The target is the molybdopterin synthase sulfur carrier subunit from Actinomycetota.

Target sequence: MATLRLFASAREAAGCGSDTFPEKSVGALLDAAIGRYGTPFAEVLPTCRVWLNGEEADRETALQDSDEVAVLPPVSGGL

Starting antibody Fv, numbered sequentially along each chain: VH: QVQLQESGPGLVKPSETLSLTCTVSGYSSSTDYNDNWIRQPFGKGLEWMGYIKNDGEINFNPSLKNRVTISRDTSKNQFSLKLSSVTAADTAVYYCARLDQTPYRVYWGQGTTVTVSS VL: DIQMTQSPSSLSASVGDRVTITCRASQDINEYLNWYQQKPGKAPKLLIYYAELLASGVPSRFSGSGSGTDYTFTISSLQPEDIATYFCQQNDSDTVTFGGGTKLEIK

Co-folded model of the target and the binder:
Amino acid sequence: MATLRLFASAREAAGCGSDTFPEKSVGALLDAAIGRYGTPFAEVLPTCRVWLNGEEADRETALQDSDEVAVLPPVSGGL
Amino acid sequence: QVQLQESGPGLVKPSETLSLTCTVSGYSSSTDYNDNWIRQPFGKGLEWMGYIKNDGEINFNPSLKNRVTISRDTSKNQFSLKLSSVTAADTAVYYCARLDQTPYRVYWGQGTTVTVSS
Amino acid sequence: DIQMTQSPSSLSASVGDRVTITCRASQDINEYLNWYQQKPGKAPKLLIYYAELLASGVPSRFSGSGSGTDYTFTISSLQPEDIATYFCQQNDSDTVTFGGGTKLEIK
């Protein structure tokens, strides 16, 4: 299972900072996360950047069991 | 590679206005960026002075709020700081900095020393 | 206004040591925390963002962790080029505050 890491407002919206998903692509994992966490997360996600193992990733990118997907909301301060 | 460069007078008399400009060069693909002024007295910590976002939103450090103005001239790729009614306590190195969130990077100018002295 | 309490204010360690620096925020800052390195006469350099993510080009001996109000910065094996002052910085609110800094020296 791949790991989802949630930061800042994405963590608040989901109610957790880390979770695991069996899905085999970034997009499928994020869709499953929307289903699991509900509307607050679904509303935050479009504002966020998504990384796979520290690199930008498309929704089509395949996932392996050791992979980490990170959801990074924009910062509210200047730096 | 975004580059920032501070410019302005290095010496300002007490009670006058400190005025600095930061020129931004290089290519940035981000549309979500924040431009900041930060200062540092010699041998001391960093003090954030304020920012201006790409959409024009401005915020200031509450302790400086009544003395600080920040503005942008997008036609010149510049943003500016004015600090009114300066005293010797405003002597510091002044930095401009840009946060770019794609990827997450903070670009700093080299810093410019401003001395407030009679 | 969010206060950042950084400790220790100075630290002396040997090459190869594990170094730990802490920051405590006056309120939950939700992992909106950066760590900076500043060498004498230079601008700060971003090392860590979102409390734990390495900035581009930063060596893996640097790491960050924490949540809520308590955050930790670690150098797993101190190198001679790591002599600097280190700052934490929060950006959870529409203002920015820095910790007081930690001056790191090699003994």

Every structure and binding outcome here comes from computation, not experiment.

The first step combines heavy Y51→L and light Y50→V. Heavy Y51, in CDR-H2, lies against G77 and G78 in the target's tail. Light Y50, in CDR-L2, covers target F7, L72 and P73 and hydrogen-bonds to the P73 backbone. The predicted outcome is a loss of binding, so the starting design remains the parent. The variant cannot be placed reliably on the target. Removing two broad rings may cost too much surface, but their roles can't be separated here.

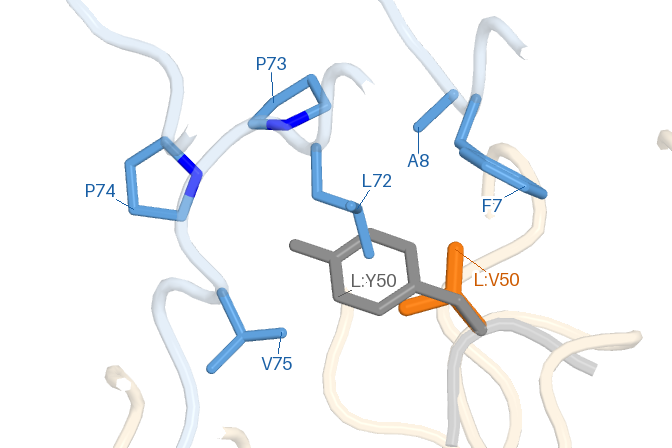
Light Y50→V near target F7, L72 and P73, with the old side chain gray, the new one orange and target residues blue. The close-ups each come from a single predicted structure, whose polar contacts are dashed; the text follows the consensus of the predictions, so the two can differ.

Next is heavy T102→P in CDR-H3, where the threonine only grazes target R49. The calculations indicate that this is about neutral for complex formation, and the parent stays. Proline rests against target R49 and E56, but heavy N34 and Q101 lose their hydrogen bonds to the backbone of target G77 and V75. The gains and losses plausibly cancel.

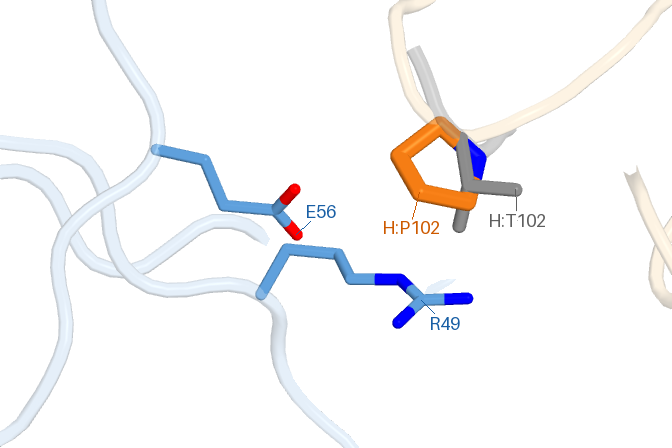
Heavy T102→P beside target R49 and E56.

Heavy P103→R then comes with light Y32→F. The CDR-H3 proline has no steady target contact, while the CDR-L1 tyrosine touches target A8 and V75 and hydrogen-bonds to the P74 backbone. In the model, the pair appears to boost binding, and it becomes the parent. Light F32 keeps the nonpolar contacts without the hydrogen bond, heavy R103 just brushes target W51, and light E31 loses its bond to the target A8 backbone. These contacts don't explain the gain, and neither substitution can claim it alone.

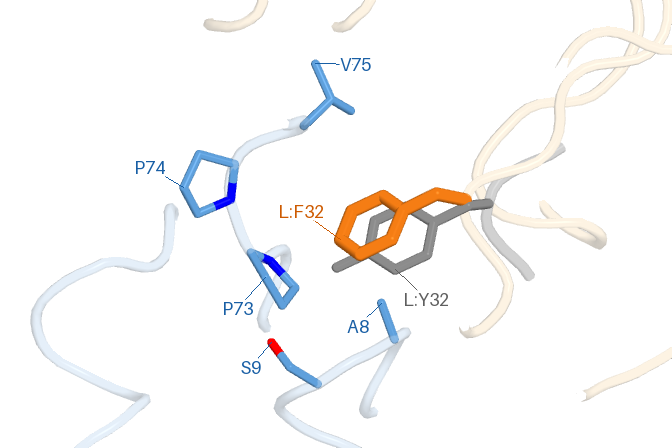
Light Y32→F near target A8, P74 and V75.

Heavy L99→Y changes a CDR-H3 residue that touches L79, the target's last residue. The variant is predicted to underperform the parent and is dropped. Tyrosine reaches target V75 as well as L79, but heavy Y104 shifts from target V75 to L72, and heavy N36 loses its contact and hydrogen bond with target G78. Despite small gains on the light chain, the larger ring may be crowding its neighbors.

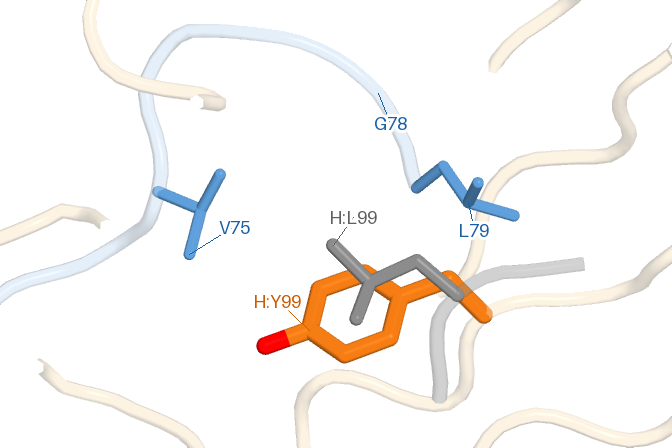
Heavy L99→Y among target V75, G78 and L79.

Now light Y50→V is tested alone. In this parent the tyrosine touches target F7, A8, L72 and P73 and bonds to the P73 backbone. Predicted binding is reduced, so tyrosine stays. Valine still meets target F7 and L72 but loses A8, P73 and the hydrogen bond. Being hydrophobic is apparently not enough here without the tyrosine's reach and hydroxyl.

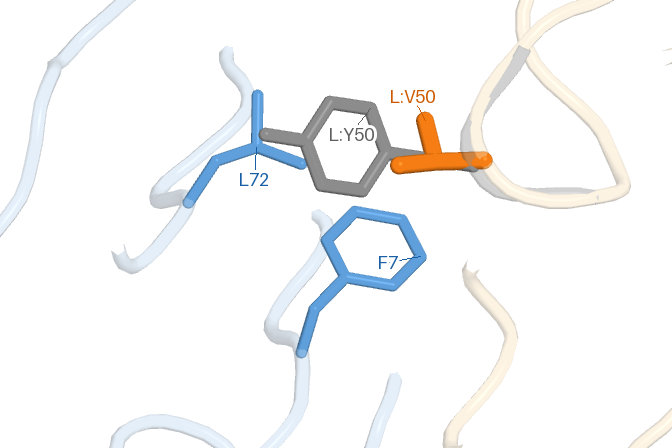
Light Y50→V by target F7 and L72, with the old binder laid onto the new pose.

The next step pairs light Y50→T, at that same tyrosine, with light S93→T in CDR-L3, where serine makes a backbone-to-backbone hydrogen bond with target G77. The computed result is a decline, and both are discarded. Light T93 preserves its bond, whereas light T50, like valine, reaches only target F7 and L72. That resemblance points to position 50, where a hydroxyl on a short side chain seems no replacement for tyrosine.

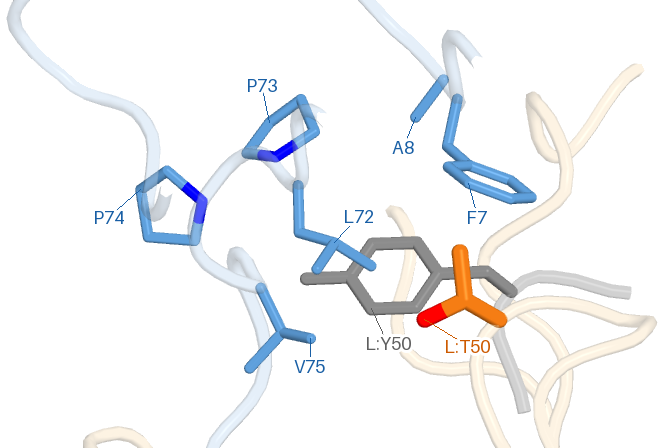
Light Y50→T near target F7, L72 and P73.

Heavy Y104→S is combined with light N91→Y. Heavy Y104, in CDR-H3, contacts target W51 and V75. Light N91, in CDR-L3, lies along target V75, G77 and L79 and hydrogen-bonds to the backbone at S76, G77 and L79. The predicted outcome is a large loss of binding, and the parent stands. Heavy S104 retains only target W51. Light Y91 touches V75 and L79 but makes none of the hydrogen bonds, and light Q89 loses its bond to L79 too. A weakened hold on the tail is a likely cause, though either substitution could contribute.

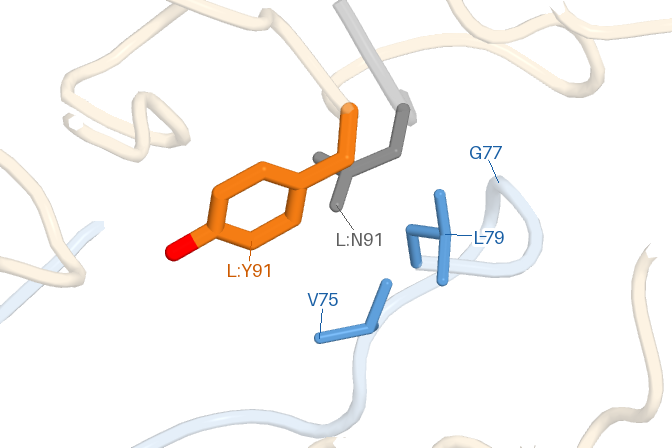
Light N91→Y beside target V75, G77 and L79.

Heavy Y104→K replaces the same ring over target W51 and V75, this time with light L53→F in CDR-L2, where leucine touches target F7. The calculations indicate that the pair strongly disfavors complex formation, so it is not kept. Light F53 adds contact with target A70 and L72, but heavy K104, like serine, keeps W51 and loses V75. A flexible, charged side chain is probably a poor cover for this nonpolar patch, although the phenylalanine may share the blame.

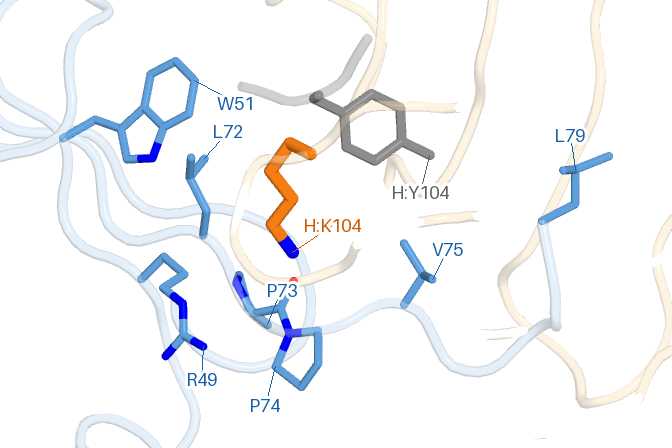
Heavy Y104→K near target W51, L72 and V75.

Next come heavy K53→G and light E52→W. The CDR-H2 lysine hydrogen-bonds to the target S76 backbone, and the CDR-L2 glutamate touches target F7 and forms salt bridges with R5 and R11. In the model the pair appears neutral, leaving the parent in place. Glycine makes no steady contact, and tryptophan keeps only F7. The lost polar links may be worth little, as is common near solvent, or be offset by heavy Q101's new contact with target V75.

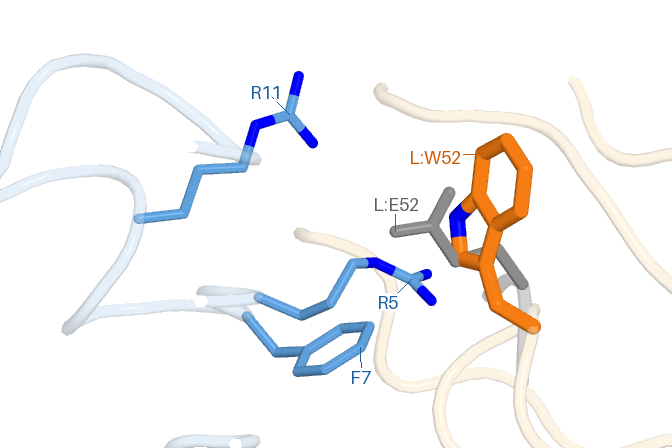
Light E52→W near target R5, F7 and R11.

Heavy Y104→F removes the hydroxyl from the ring over target W51 and V75, while light E31→D shortens a CDR-L1 residue that only skims target A8 and R11. This variant is predicted to outperform the parent and takes its place. Heavy F104 keeps both contacts. Light D31 sits against target A8, bonds to its backbone and forms a salt bridge with R11, and light F32 now also touches target P74. The shorter acid seems better positioned while the ring preserves the nonpolar cover, but the credit belongs to the pair.

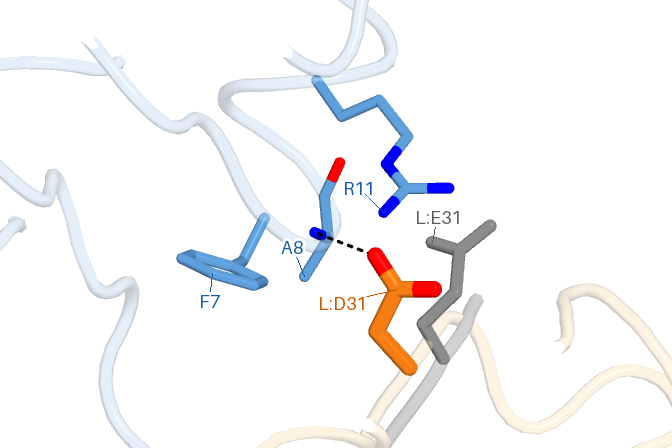
Light E31→D next to target F7, A8 and R11.

The following step joins heavy V106→I, at a CDR-H3 residue in marginal contact with target L79, to light S93→T, at the backbone link to target G77. Predicted binding is essentially unchanged, and neither is carried forward. Isoleucine makes fuller contact with L79, but light Q89 loses its own packing there, perhaps an even trade. Threonine again keeps the backbone bond.

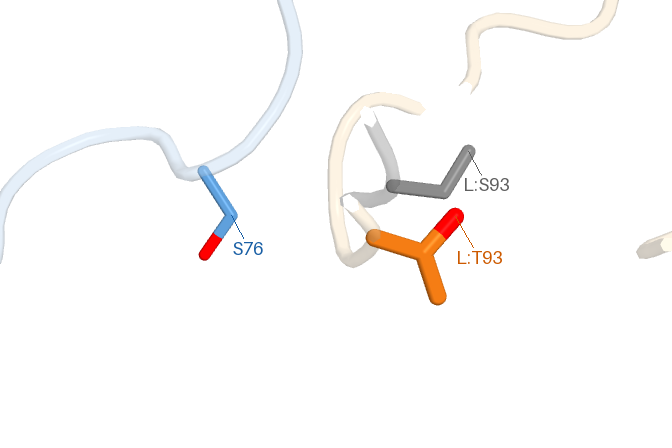
Light S93→T beside target S76.

Light L53→E and light N91→L alter the leucine against target F7 and the asparagine that hydrogen-bonds to the backbone of target S76, G77 and L79. The computed result is a steep decline, so the parent stays. Light E53 keeps F7 and gains a salt bridge with target R5. Light L91 touches target V75 and L79 but, like tyrosine before it, loses all of that position's hydrogen bonds. This suggests the tail needs a small polar partner, although neither replacement of light N91 is tested alone.

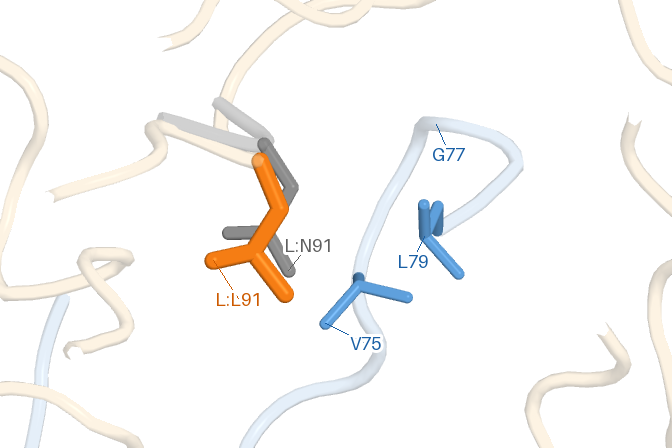
Light N91→L beside target V75, G77 and L79.

Light F32→V arrives with light L53→M. The phenylalanine spans target A8, P74 and V75, and the leucine touches target F7. The predicted outcome is a large loss of binding, and the pair is rejected. Methionine keeps F7, but valine reaches only V75. Heavy Q101 and F104 also lose V75, and heavy Q101 loses its bond to target R49. New hydrogen bonds from the light chain to the tail don't compensate. The ring at light 32 may support this whole cluster, though an effect of methionine can't be excluded.

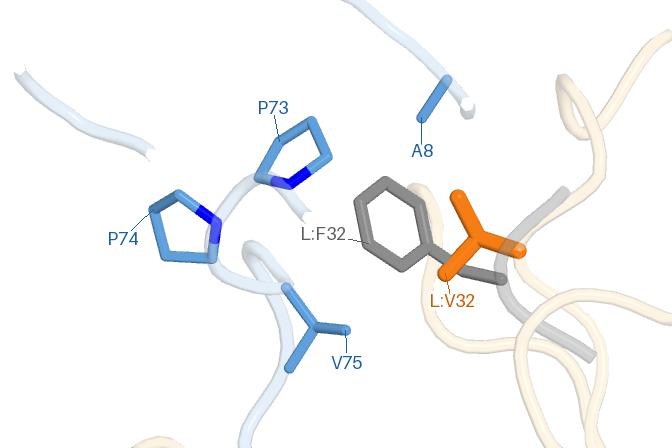
Light F32→V near target A8, P74 and V75.

Light S93→G strips the side chain from the residue whose backbone bonds to target G77. The calculations indicate a neutral effect on complex formation, and serine is retained. Glycine keeps that bond, although light N91 loses its backbone link to target S76. Serine, threonine and glycine all make the G77 bond, so the side chain seems to matter little.

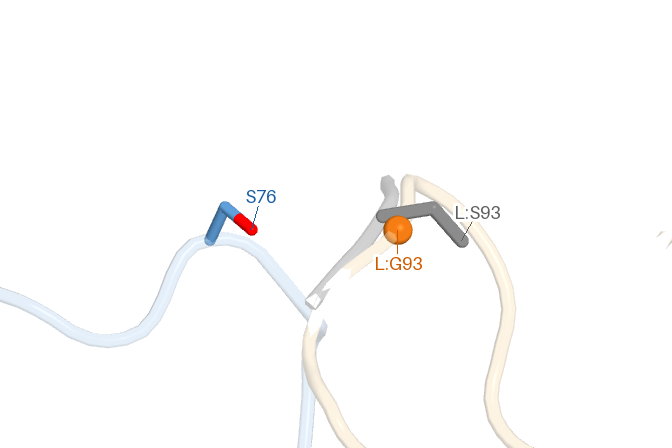
Light S93→G beside target S76.

Light L53→F is now tried alone, replacing the leucine against target F7. In the model it appears to compromise binding, and it is dropped. The ring touches target F7, W51, A70 and L72, yet light Y50 loses F7 and light D31 shifts from target A8 to F7. The extra surface seems to come at the expense of well-placed neighbors. The earlier, larger loss with heavy Y104→K therefore probably owes something to the lysine, though the parents differ.

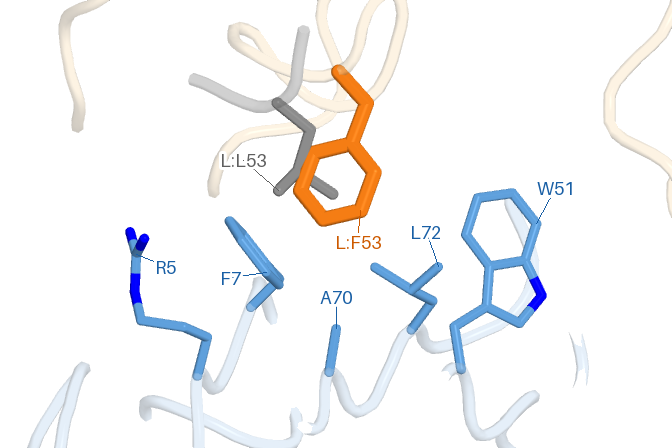
Light L53→F among target F7, W51, A70 and L72.

Heavy L99→Y returns, again replacing a leucine that touches target L79, in a parent that now carries heavy F104 and light D31. The variant is predicted to outperform the parent and replaces it. Tyrosine contacts target V75 and L79 as before, and heavy N36 again loses its bond to target G78. This time heavy N34 gains a bond to the L79 backbone and heavy F104 adds target R49 and L72, while heavy K53 and Q101 give up bonds to target S76 and R49. The same substitution has the opposite effect on a different background, perhaps because phenylalanine at heavy 104 accommodates the new ring better.

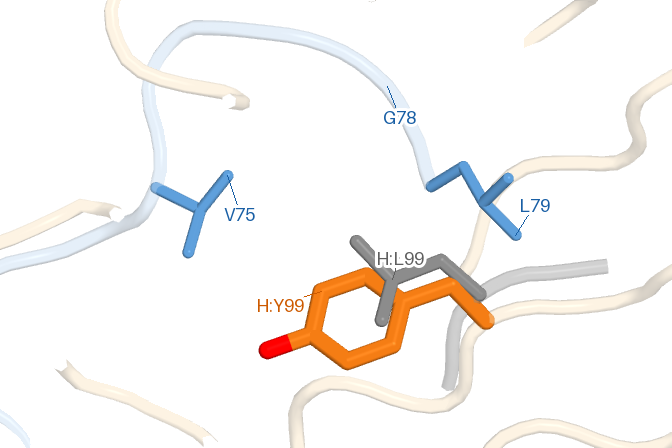
Heavy L99→Y among target V75, G78 and L79.

Heavy K53→E and heavy R103→G change two residues with only faint contacts, to target S76 and E56 respectively. Predicted binding is reduced, and the parent is kept. Glutamate finds no steady partner, and glycine just grazes target W51. The contacts explain little. Losing positive charge near target E56 or loosening CDR-H3 are possibilities.

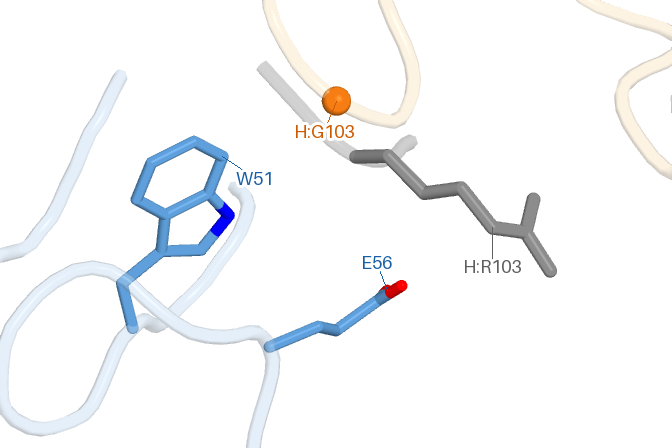
Heavy R103→G near target W51 and E56.

Light L53→P replaces a leucine that, in this parent, contacts target F7, W51 and L72. The computed result is a steep decline, so leucine stays. Proline keeps only F7, light Y49 loses its hydrogen bond to target W51, and light E52 comes off F7. Proline has less reach and constrains the backbone, so it probably disturbs this stretch of CDR-L2.

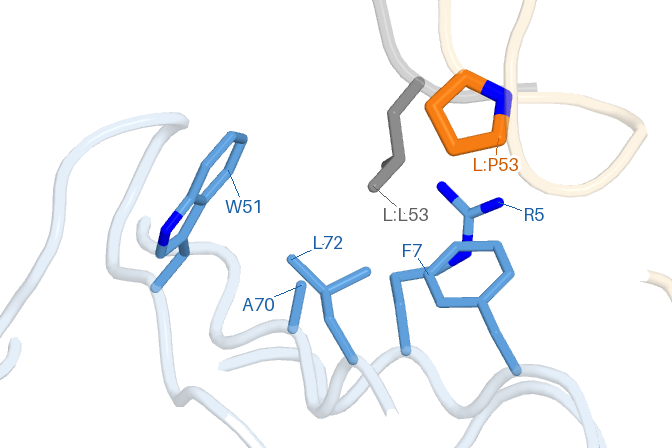
Light L53→P near target F7, W51 and L72.

The best design carries heavy L99→Y, P103→R and Y104→F with light E31→D and Y32→F. It is predicted to bind far better than the starting design, with a confidently modelled interface.

Its sequence is: VH: QVQLQESGPGLVKPSETLSLTCTVSGYSSSTDYNDNWIRQPFGKGLEWMGYIKNDGEINFNPSLKNRVTISRDTSKNQFSLKLSSVTAADTAVYYCARYDQTRFRVYWGQGTTVTVSS VL: DIQMTQSPSSLSASVGDRVTITCRASQDINDFLNWYQQKPGKAPKLLIYYAELLASGVPSRFSGSGSGTDYTFTISSLQPEDIATYFCQQNDSDTVTFGGGTKLEIK

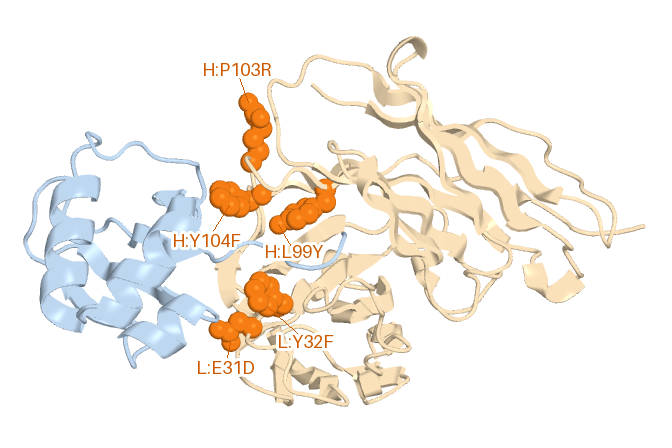
The whole final complex, with the target pale blue, the binder pale orange and side chains that differ from the start as orange spheres.

For this target, the predictions favor a binder that encloses the tail from V75 to L79, offering hydrogen bonds to its backbone and nonpolar surface to its side chains. Light N91, light Q89, heavy N34 and heavy Q101 supply such bonds, along with the backbone of light 93, whose side chain can vary. Heavy Y51 lies against the tail's glycines, and heavy Y99, light V96 and nearby framework residues surround L79. Heavy Y99 helps only in the background with heavy F104 and light D31.

On the neighboring surface, formed by target F7, A8, W51 and L72 to P74, they favor aromatic rings at light 32, light 50 and heavy 104. Light 50 does best as tyrosine, which bonds to the P73 backbone, while phenylalanine serves at the other two. Light 53 does best as leucine, and aspartate at light 31 suits target A8 and R11. The salt bridges from light E52 look more dispensable.

The modelled results argue against shrinking those rings, putting lysine at heavy 104, replacing light N91 with a bulky hydrophobic residue, or placing phenylalanine or proline at light 53. Several of these warnings rest on paired substitutions. Throughout, an added contact is worth judging by what its neighbors lose.